Q: An arginine flanked by hydrophobic side chains marks this site on a DUF7793 domain-containing protein from Saprospira.

The target sequence is: MQAKNYQKERIELASCTIYWSYNSAILEQVIHEHYTVQIEDAKEIDQTIARMAVARGQAVYHLADIRQIKGGTVEARRKFSADFPSCVRAVALLVSGAVSRLLGNFLIQLSHADIPIQLFVDREEAIDWLLEQKSKQQ

The starting 72-residue minibinder is: LEDVAAEIKRILKEGEPDALDQIERLLERRIAETDDEEEARDLQQMLFAVDIFLGPDVVQELVEEGERARRQ

Predicted structure:
Amino acid sequence: MQAKNYQKERIELASCTIYWSYNSAILEQVIHEHYTVQIEDAKEIDQTIARMAVARGQAVYHLADIRQIKGGTVEARRKFSADFPSCVRAVALLVSGAVSRLLGNFLIQLSHADIPIQLFVDREEAIDWLLEQKSKQQ
Amino acid sequence: LEDVAAEIKRILKEGEPDALDQIERLLERRIAETDDEEEARDLQQMLFAVDIFLGPDVVQELVEEGERARRQ
């Protein structure tokens, strides 16, 4: 029962797919190819993440894959930066090698976010980093 | 894309209050100019990363730090 429920906690939204992975340690989000994210999508994503966290009674270690993103309105992009749901305790952002190489360390050094946030090219490195954040925050 | 990243860093070094708006306009302009889908996707990712990492509060703190340093 519980194993099937974890495998079935995959939410398809218009903008992205959100699901638990790594024995529910990581919440993964994959932005759909060819989708331009709107403010309503950003609000829906935050609400969905919060509901998934409440359903499990646990904090969220968030892996967001934006490598296929086609666009987003200024309002949508700023919504993501301004209002992390309180259940979210760390964010790993998957980007292309070019983006990571050119801006990654620069942006990380300047960030003053209330929670750990970092850029990655490799999904497995992002997951390892998130698991490290979870270990530190216990 | 290296030239875009260098210009982003330059805009932030200048420390104007509208630095984030300048960066967003730069990236949006470059997205509109390119016919290369891979380049457009990289620029879109840069735009999201900049907004996520450098939201207005972070930029405002950098501007204030720069102003204090220049006055000393």
């Amino acid at each position: 029962m519980q194993a099937k429920n974890y495998q079935k906690e995959r939410i398809e939204l218009a903008s992205c797919t959100i699901y638990w992975s790594y024995n529910s340690a990581i919440l993964e989000q994959v932005i759909h190819e060819h989708y331009t994210v709107q403010i309503e999508d950003a609000k829906e994503i935050d609400q969905t993440i919060a509901r998934m966290a409440v359903a499990r009674g646990q904090a969220v270690y968030h892996l967001a894959d934006i490598r296929q993103i086609k666009g987003g309105t200024v309002e949508a992009r700023r919504k993501f930066s301004a209002d992390f749901p309180s259940c979210v305790r760390a964010v790993a952002l998957l980007v292309s090698g070019a983006v990571s190489r050119l801006l990654g360390n620069f942006l990380i050094q300047l960030s003053h976010a209330d929670i750990p946030i970092q850029l990655f090219v490799d999904r497995e490195e992002a997951i390892d980093w998130l698991l490290e954040q979870k270990s530190k925050q216990q | 894309l290296e030239d875009v990243a260098a210009e982003i860093k330059r805009i932030l070094k200048e420390g104007e209050p509208d630095a984030l708006d300048q960066i967003e306009r730069l990236l949006e302009r470059r997205i509109a100019e390119t016919d290369d889908e891979e380049e457009a996707r990289d620029l879109q990712q840069m735009l999201f990363a900049v907004d996520i990492f450098l939201g207005p509060d972070v930029v405002q703190e950098l501007v204030e730090e720069g102003e204090r340093a220049r006055r000393q």

How do they meet?

A: All structures and binding effects here are predictions, not measurements. Residues named from 66 upward are the target's; lower numbers are the binder's. That arginine, R77, and neighboring R78 form salt bridges with binder acids. Binder helix 3 runs across the site, while helix 1 lies against L102, L103 and F106.

Q: In helix 3, Q44 hydrogen-bonds to the K70 backbone, F48 sits among I69, R77 and F80, and F53 contacts L107 and I117 through L119. What do Q44A, F48L and F53W do?

A: Predicted binding is essentially unchanged, so the start remains the current lead. The K70 bond and F80 contact disappear, while W53 hydrogen-bonds to the L107 backbone, possibly compensating.

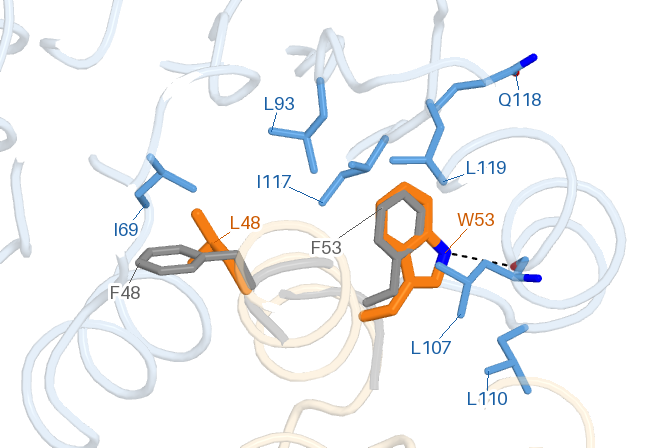
F53W and F48L near I69, L107 and I117, with old side chains gray, new ones orange and target residues blue. The close-ups each come from a single predicted structure, whose polar contacts are dashed; the discussion ignores those that don't recur across predictions.

Q: L20 grazes R78, Q45 hydrogen-bonds to the R67 and S96 backbones, and D57 has no stable partner. What about L20K, Q45H and D57E?

A: This variant ranks better and becomes the current lead. H45 keeps both bonds, adds one to the I66 backbone and reaches V95 and V99. Its ring may explain the gain, since K20 brings like charge near R78 and E57 stays free, but no mutation is isolated.

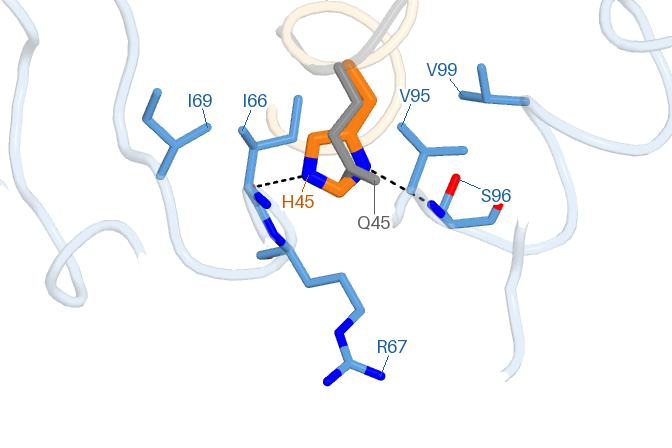
Q45H among I66, R67, V95, S96 and V99.

Q: L12 rests on F106, K20 lies near R78, F53 meets L107 and I117, and loop residue G55 skims S81. And L12I, K20Y, F53L and G55Y?

A: Predicted binding is greatly reduced. I12 adds L110, Y20 meets R78, L53 trades Q118 for S111, and Y55 gains nothing. These contacts don't explain the drop, though the loop may need glycine's flexibility.

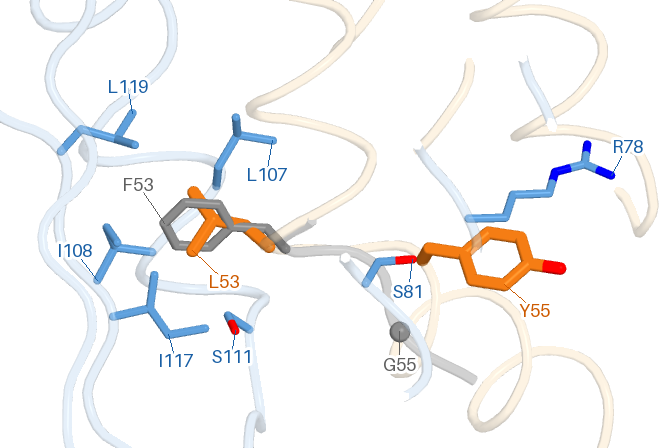
F53L and G55Y with S81, L107, S111 and I117.

Q: What of L1Y, K9G, D21V and V58A? K9 contacts F106 and the L102 backbone, D21 pairs with R78, and L1 and V58 are peripheral.

A: The variant ranks far worse. Y1 and A58 gain packing, but K9's hydrogen bond and D21's salt bridge vanish. Glycine may also loosen helix 1, which loses contact with L103.

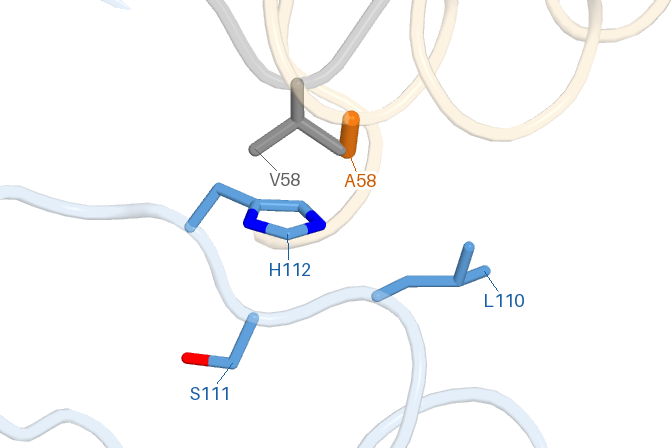
V58A beside L110, S111 and H112.

Q: M46, in helix 3, lies against V99 and L103. How does M46Y fare?

A: It is a poorer predicted binder. Tyrosine keeps both partners, but binder A49 loses L119, so the bulkier ring may shift the helix.

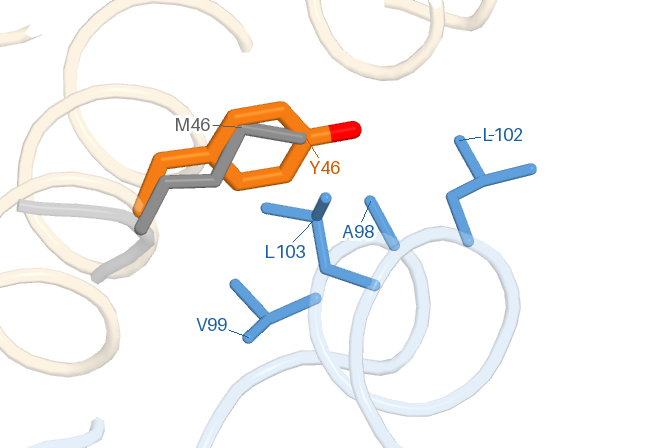
M46Y beside V99 and L103.

Q: A5 nestles against L102 and L103, E24 pairs with R78, and V58 brushes L110. What about A5K, E24Q and V58A?

A: The calculation strongly disfavors them. K5 hardly reaches L102, A58 stays marginal, and both salt bridges to R78 go. Lysine probably suits that hydrophobic patch poorly, though its share is uncertain.

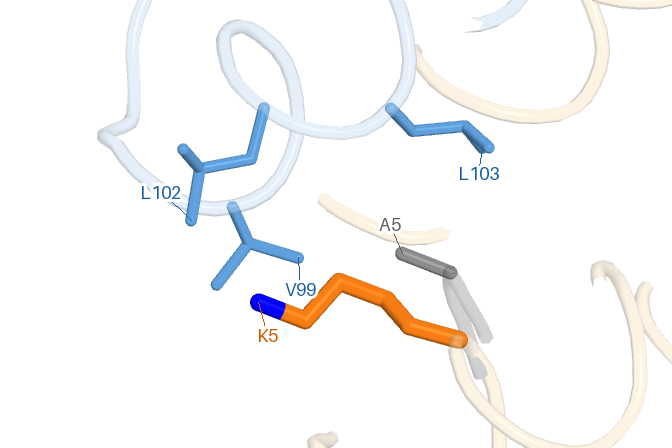
A5K near V99, L102 and L103.

Q: And E2M, A5W, K13Y and F53Y? E2 skims L102, A5 meets L102 and L103, K13 touches F106, and F53 spans L107 to L119.

A: Predicted binding is reduced. M2 and W5 gain contacts and Y53 bonds to the L107 backbone, but Y13 leaves F106 and Y53 leaves Q118 and L119. Binder I8 and K9 also lose interactions, suggesting that tryptophan displaces its neighbors.

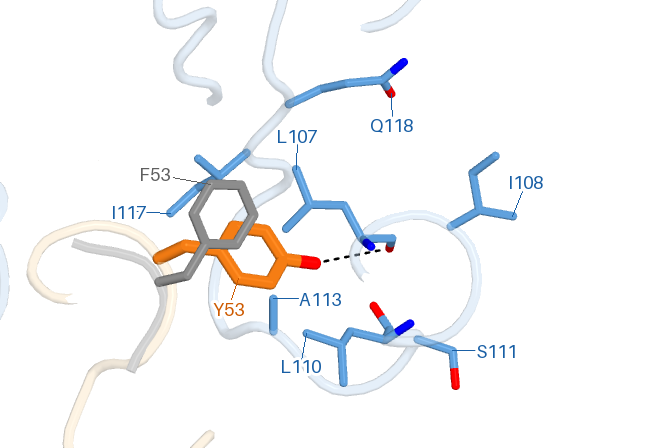
F53Y with L107, L110 and I117.

Q: A5 and M46 share L103, F48 lies by F80, and G55 skims S81. What follows from A5K, M46R, F48L and G55E?

A: This variant ranks far worse, and no reliable bound arrangement emerges. Placing two positive charges against a hydrophobic patch is a plausible cause.

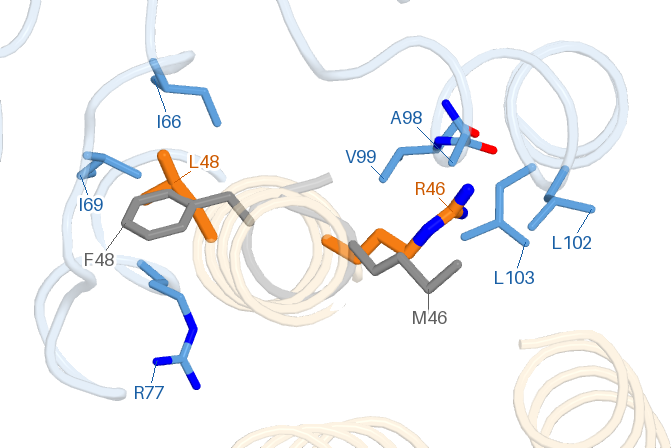
F48L and M46R laid onto the earlier design's pose, near I69, R77, V99 and L103.

Q: What does M46L alone do against V99 and L103?

A: It ranks worse. Leucine keeps only L103, and binder K9 loses its backbone bond. Methionine's flexible, unbranched chain seems to fit better than either a branch or a ring.

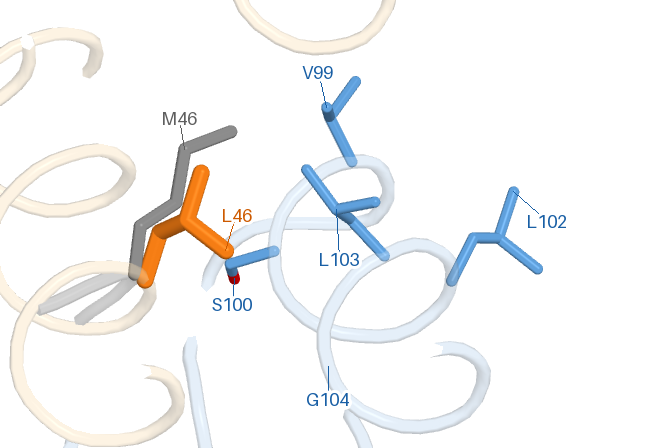
M46L beside V99 and L103.

Q: E24, in helix 2, pairs with R78. What about E24P?

A: Predicted binding is about unchanged. Proline only grazes R77, while binder F53 gains a backbone bond to S111 and L54 meets L107. The salt bridge appears dispensable here, or compensated.

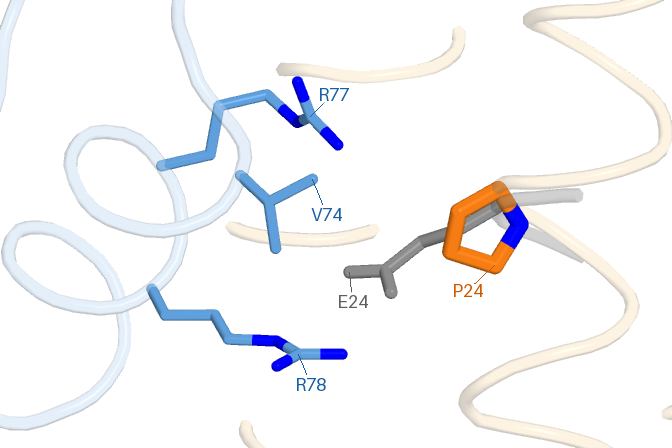
E24P near V74, R77 and R78.

Q: F53 contacts L107, I108 and strand residues I117 through L119. How does F53H fare?

A: Predicted binding is improved, making this the current lead. Histidine retains L107, I117 and L119 and hydrogen-bonds to the I117 backbone; binder K20 also bonds to S81. A compact polar ring probably satisfies the strand's backbone while preserving packing.

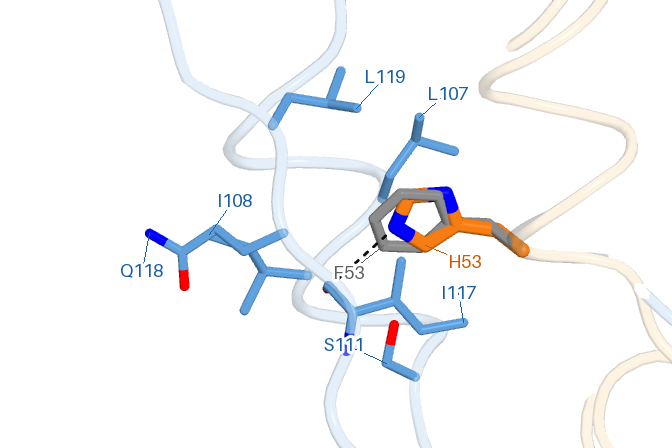
F53H against L107, I117 and L119.

Q: E28, in helix 2, forms a salt bridge with R77. And E28D?

A: It ranks about the same. The shorter acid scarcely reaches R77, and binder Q44 loses its K70 bond, so neither interaction seems essential.

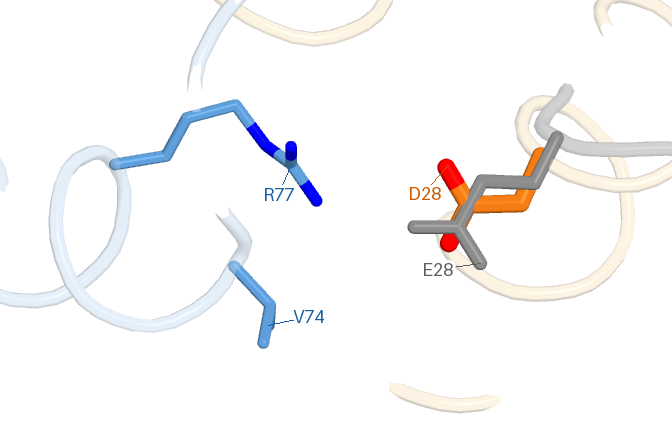
E28D near V74 and R77.

Q: K9 bonds to the L102 backbone and leans on F106. What does K9R do?

A: The calculation has no real preference, so lysine stays. Arginine makes the same contacts, presumably because it too offers a long chain ending in hydrogen-bond donors.

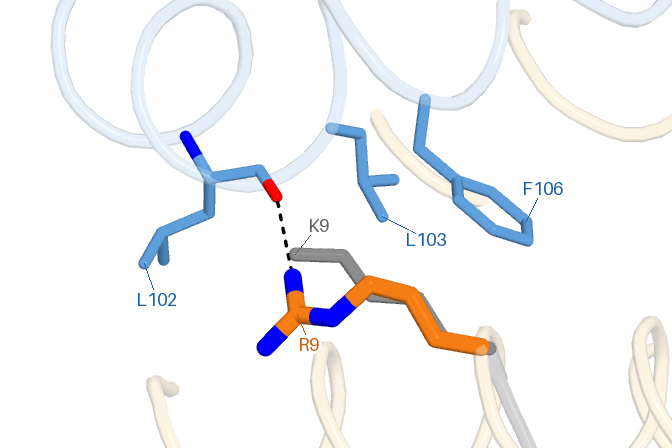
K9R with L102, L103 and F106.

Q: L12 touches F106, A19 has no stable partner, D51 pairs with R77, and I52 meets L93 and I117. What about L12I, A19L, D51L and I52M?

A: This is a better predicted binder and becomes the current lead. I12 adds L110, M52 adds F84, and L19 stays free. L51 still lies along R77 and keeps its backbone bond to S81, while binder E24 picks up a salt bridge to R77. Broader hydrophobic contact may be responsible, but the mutations share the credit.

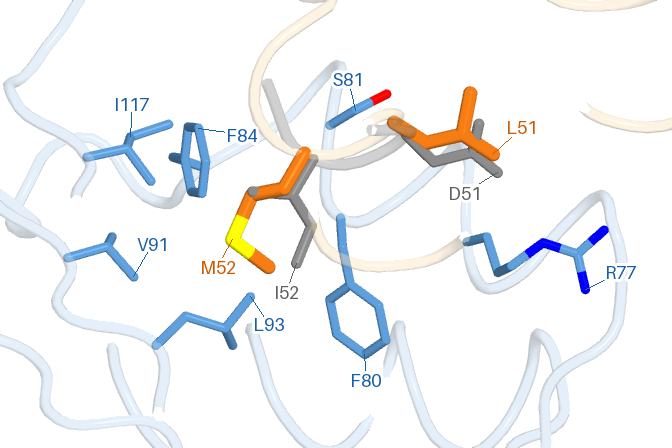
I52M and D51L among R77, S81, F84, L93 and I117.

Q: F48 sits among I66, I69, G71, G72, R77 and F80. What happens with F48R?

A: Predicted binding is sharply reduced, and the binder cannot be placed reliably. The likely cost is burying a positive charge in a largely nonpolar pocket beside R77.

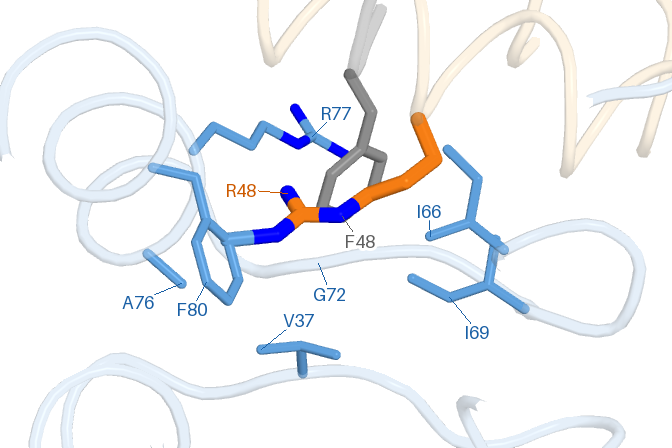
F48R with I66, I69, R77 and F80.

Q: K9 contacts L102 and F106, D21 pairs with R78, and E24 with both arginines. And K9Y, D21E and E24K?

A: The variant is a far poorer predicted binder, with no dependable bound structure. K24 may repel the arginines, though the other mutations could contribute.

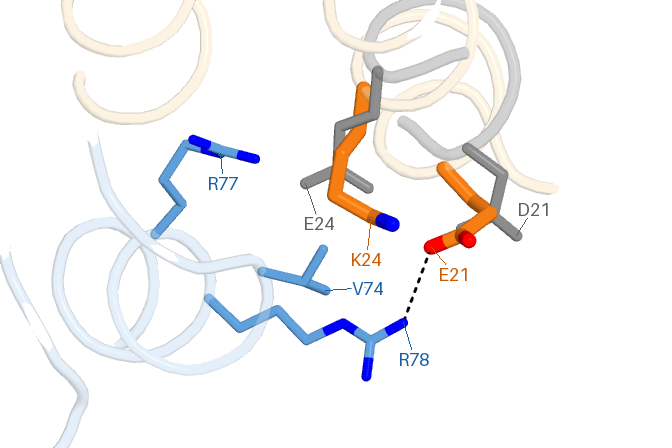
E24K and D21E near V74, R77 and R78.

Q: What about L1I, E24N and P56K? L1 brushes L102, E24 engages V74 and both arginines, and P56 skims S81 and A82.

A: They are disfavored by the calculation. I1 meets L102, N24 forms no salt bridges, and K56 has no partner. Lost charge pairing may matter, but E24P is tolerated in an earlier lead, so removing proline from helix 4 could also count.

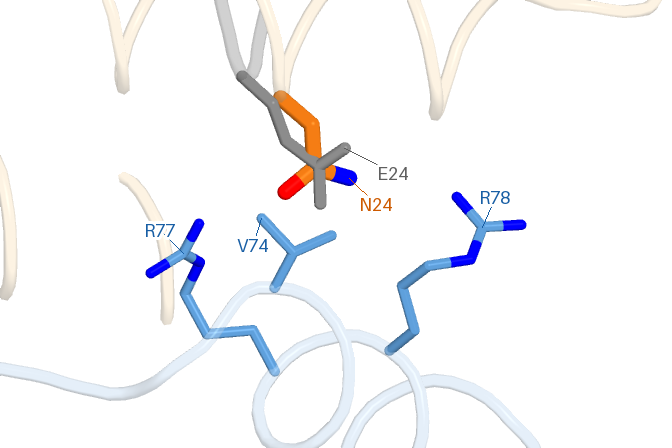
E24N beside V74, R77 and R78.

Q: L62, in helix 4, only grazes L110. How does L62M fare?

A: It ranks worse. Methionine makes no lasting target contact, and the interface offers no clear explanation.

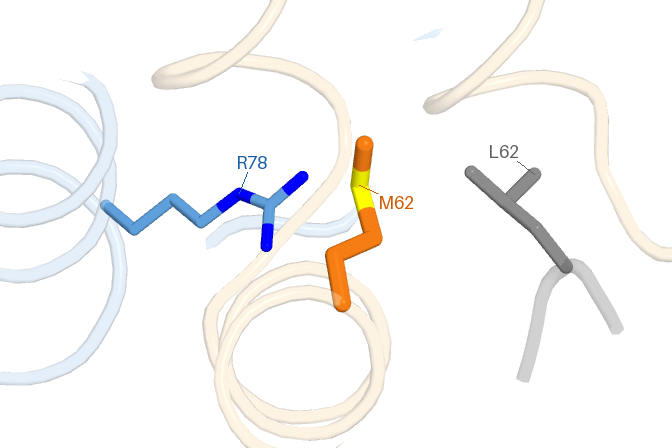
L62M, with the old binder laid onto the new pose and target R78 drawn.

Q: H45 bonds to the I66, R67 and S96 backbones, while L1, K20 and G55 touch the target lightly. What of L1V, K20E, H45A and G55R?

A: Predicted binding is reduced. V1 meets L102, E20 stays marginal and R55 pairs with D114, but A45 merely touches I66. Losing histidine's hydrogen bonds probably outweighs the gains.

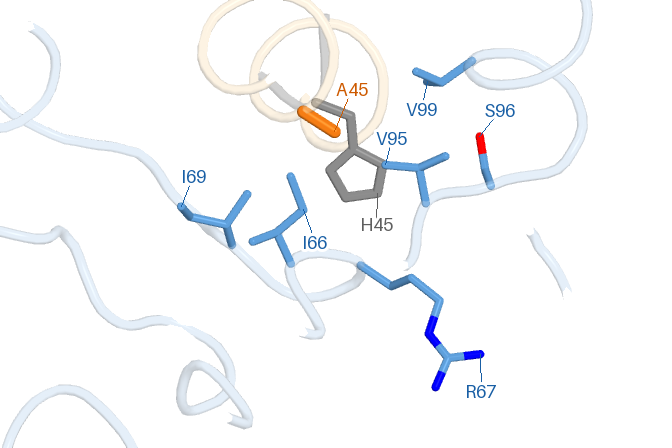
H45A among I66, R67 and S96.

Q: Which design ranks best overall?

A: The one carrying L12I, A19L, L20K, Q45H, D51L, I52M, F53H and D57E. It is a far better predicted binder than the start, with a confidently modelled interface.

Its sequence is: LEDVAAEIKRIIKEGEPDLKDQIERLLERRIAETDDEEEARDLQHMLFAVLMHLGPEVVQELVEEGERARRQ

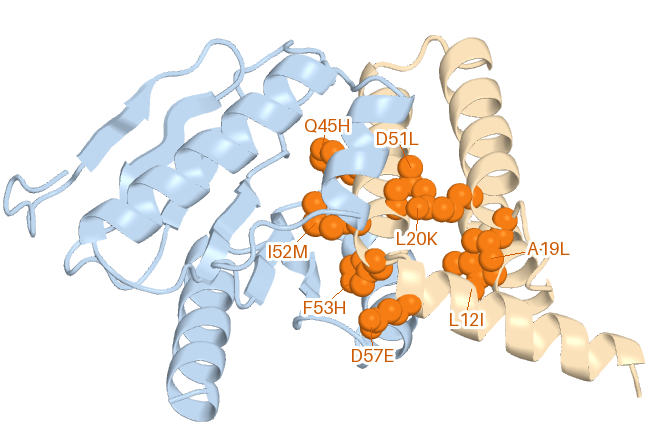
The final complex, with the target pale blue, the binder pale orange and side chains that differ from the start as orange spheres.

Q: What does this target want from a binder?

A: The predictions favor a helix 3 that combines hydrophobic packing with hydrogen bonds to the target's backbone. That means histidine at 53 for I117, methionine at 46 for V99 and L103, and a nonpolar residue such as phenylalanine at 48. H45, L51 and M52 are favored too, though only as parts of combined changes.

Around that core, they favor small A5, a long donor at 9 and hydrophobic I12 along L102 to L110, with helix 2 acids facing R77 and R78, although single salt bridges can be spared. They disfavor arginine at 48, leucine or tyrosine at 46 and methionine at 62, and, less certainly, positive charge at 5, 24 or 46 and replacement of G55.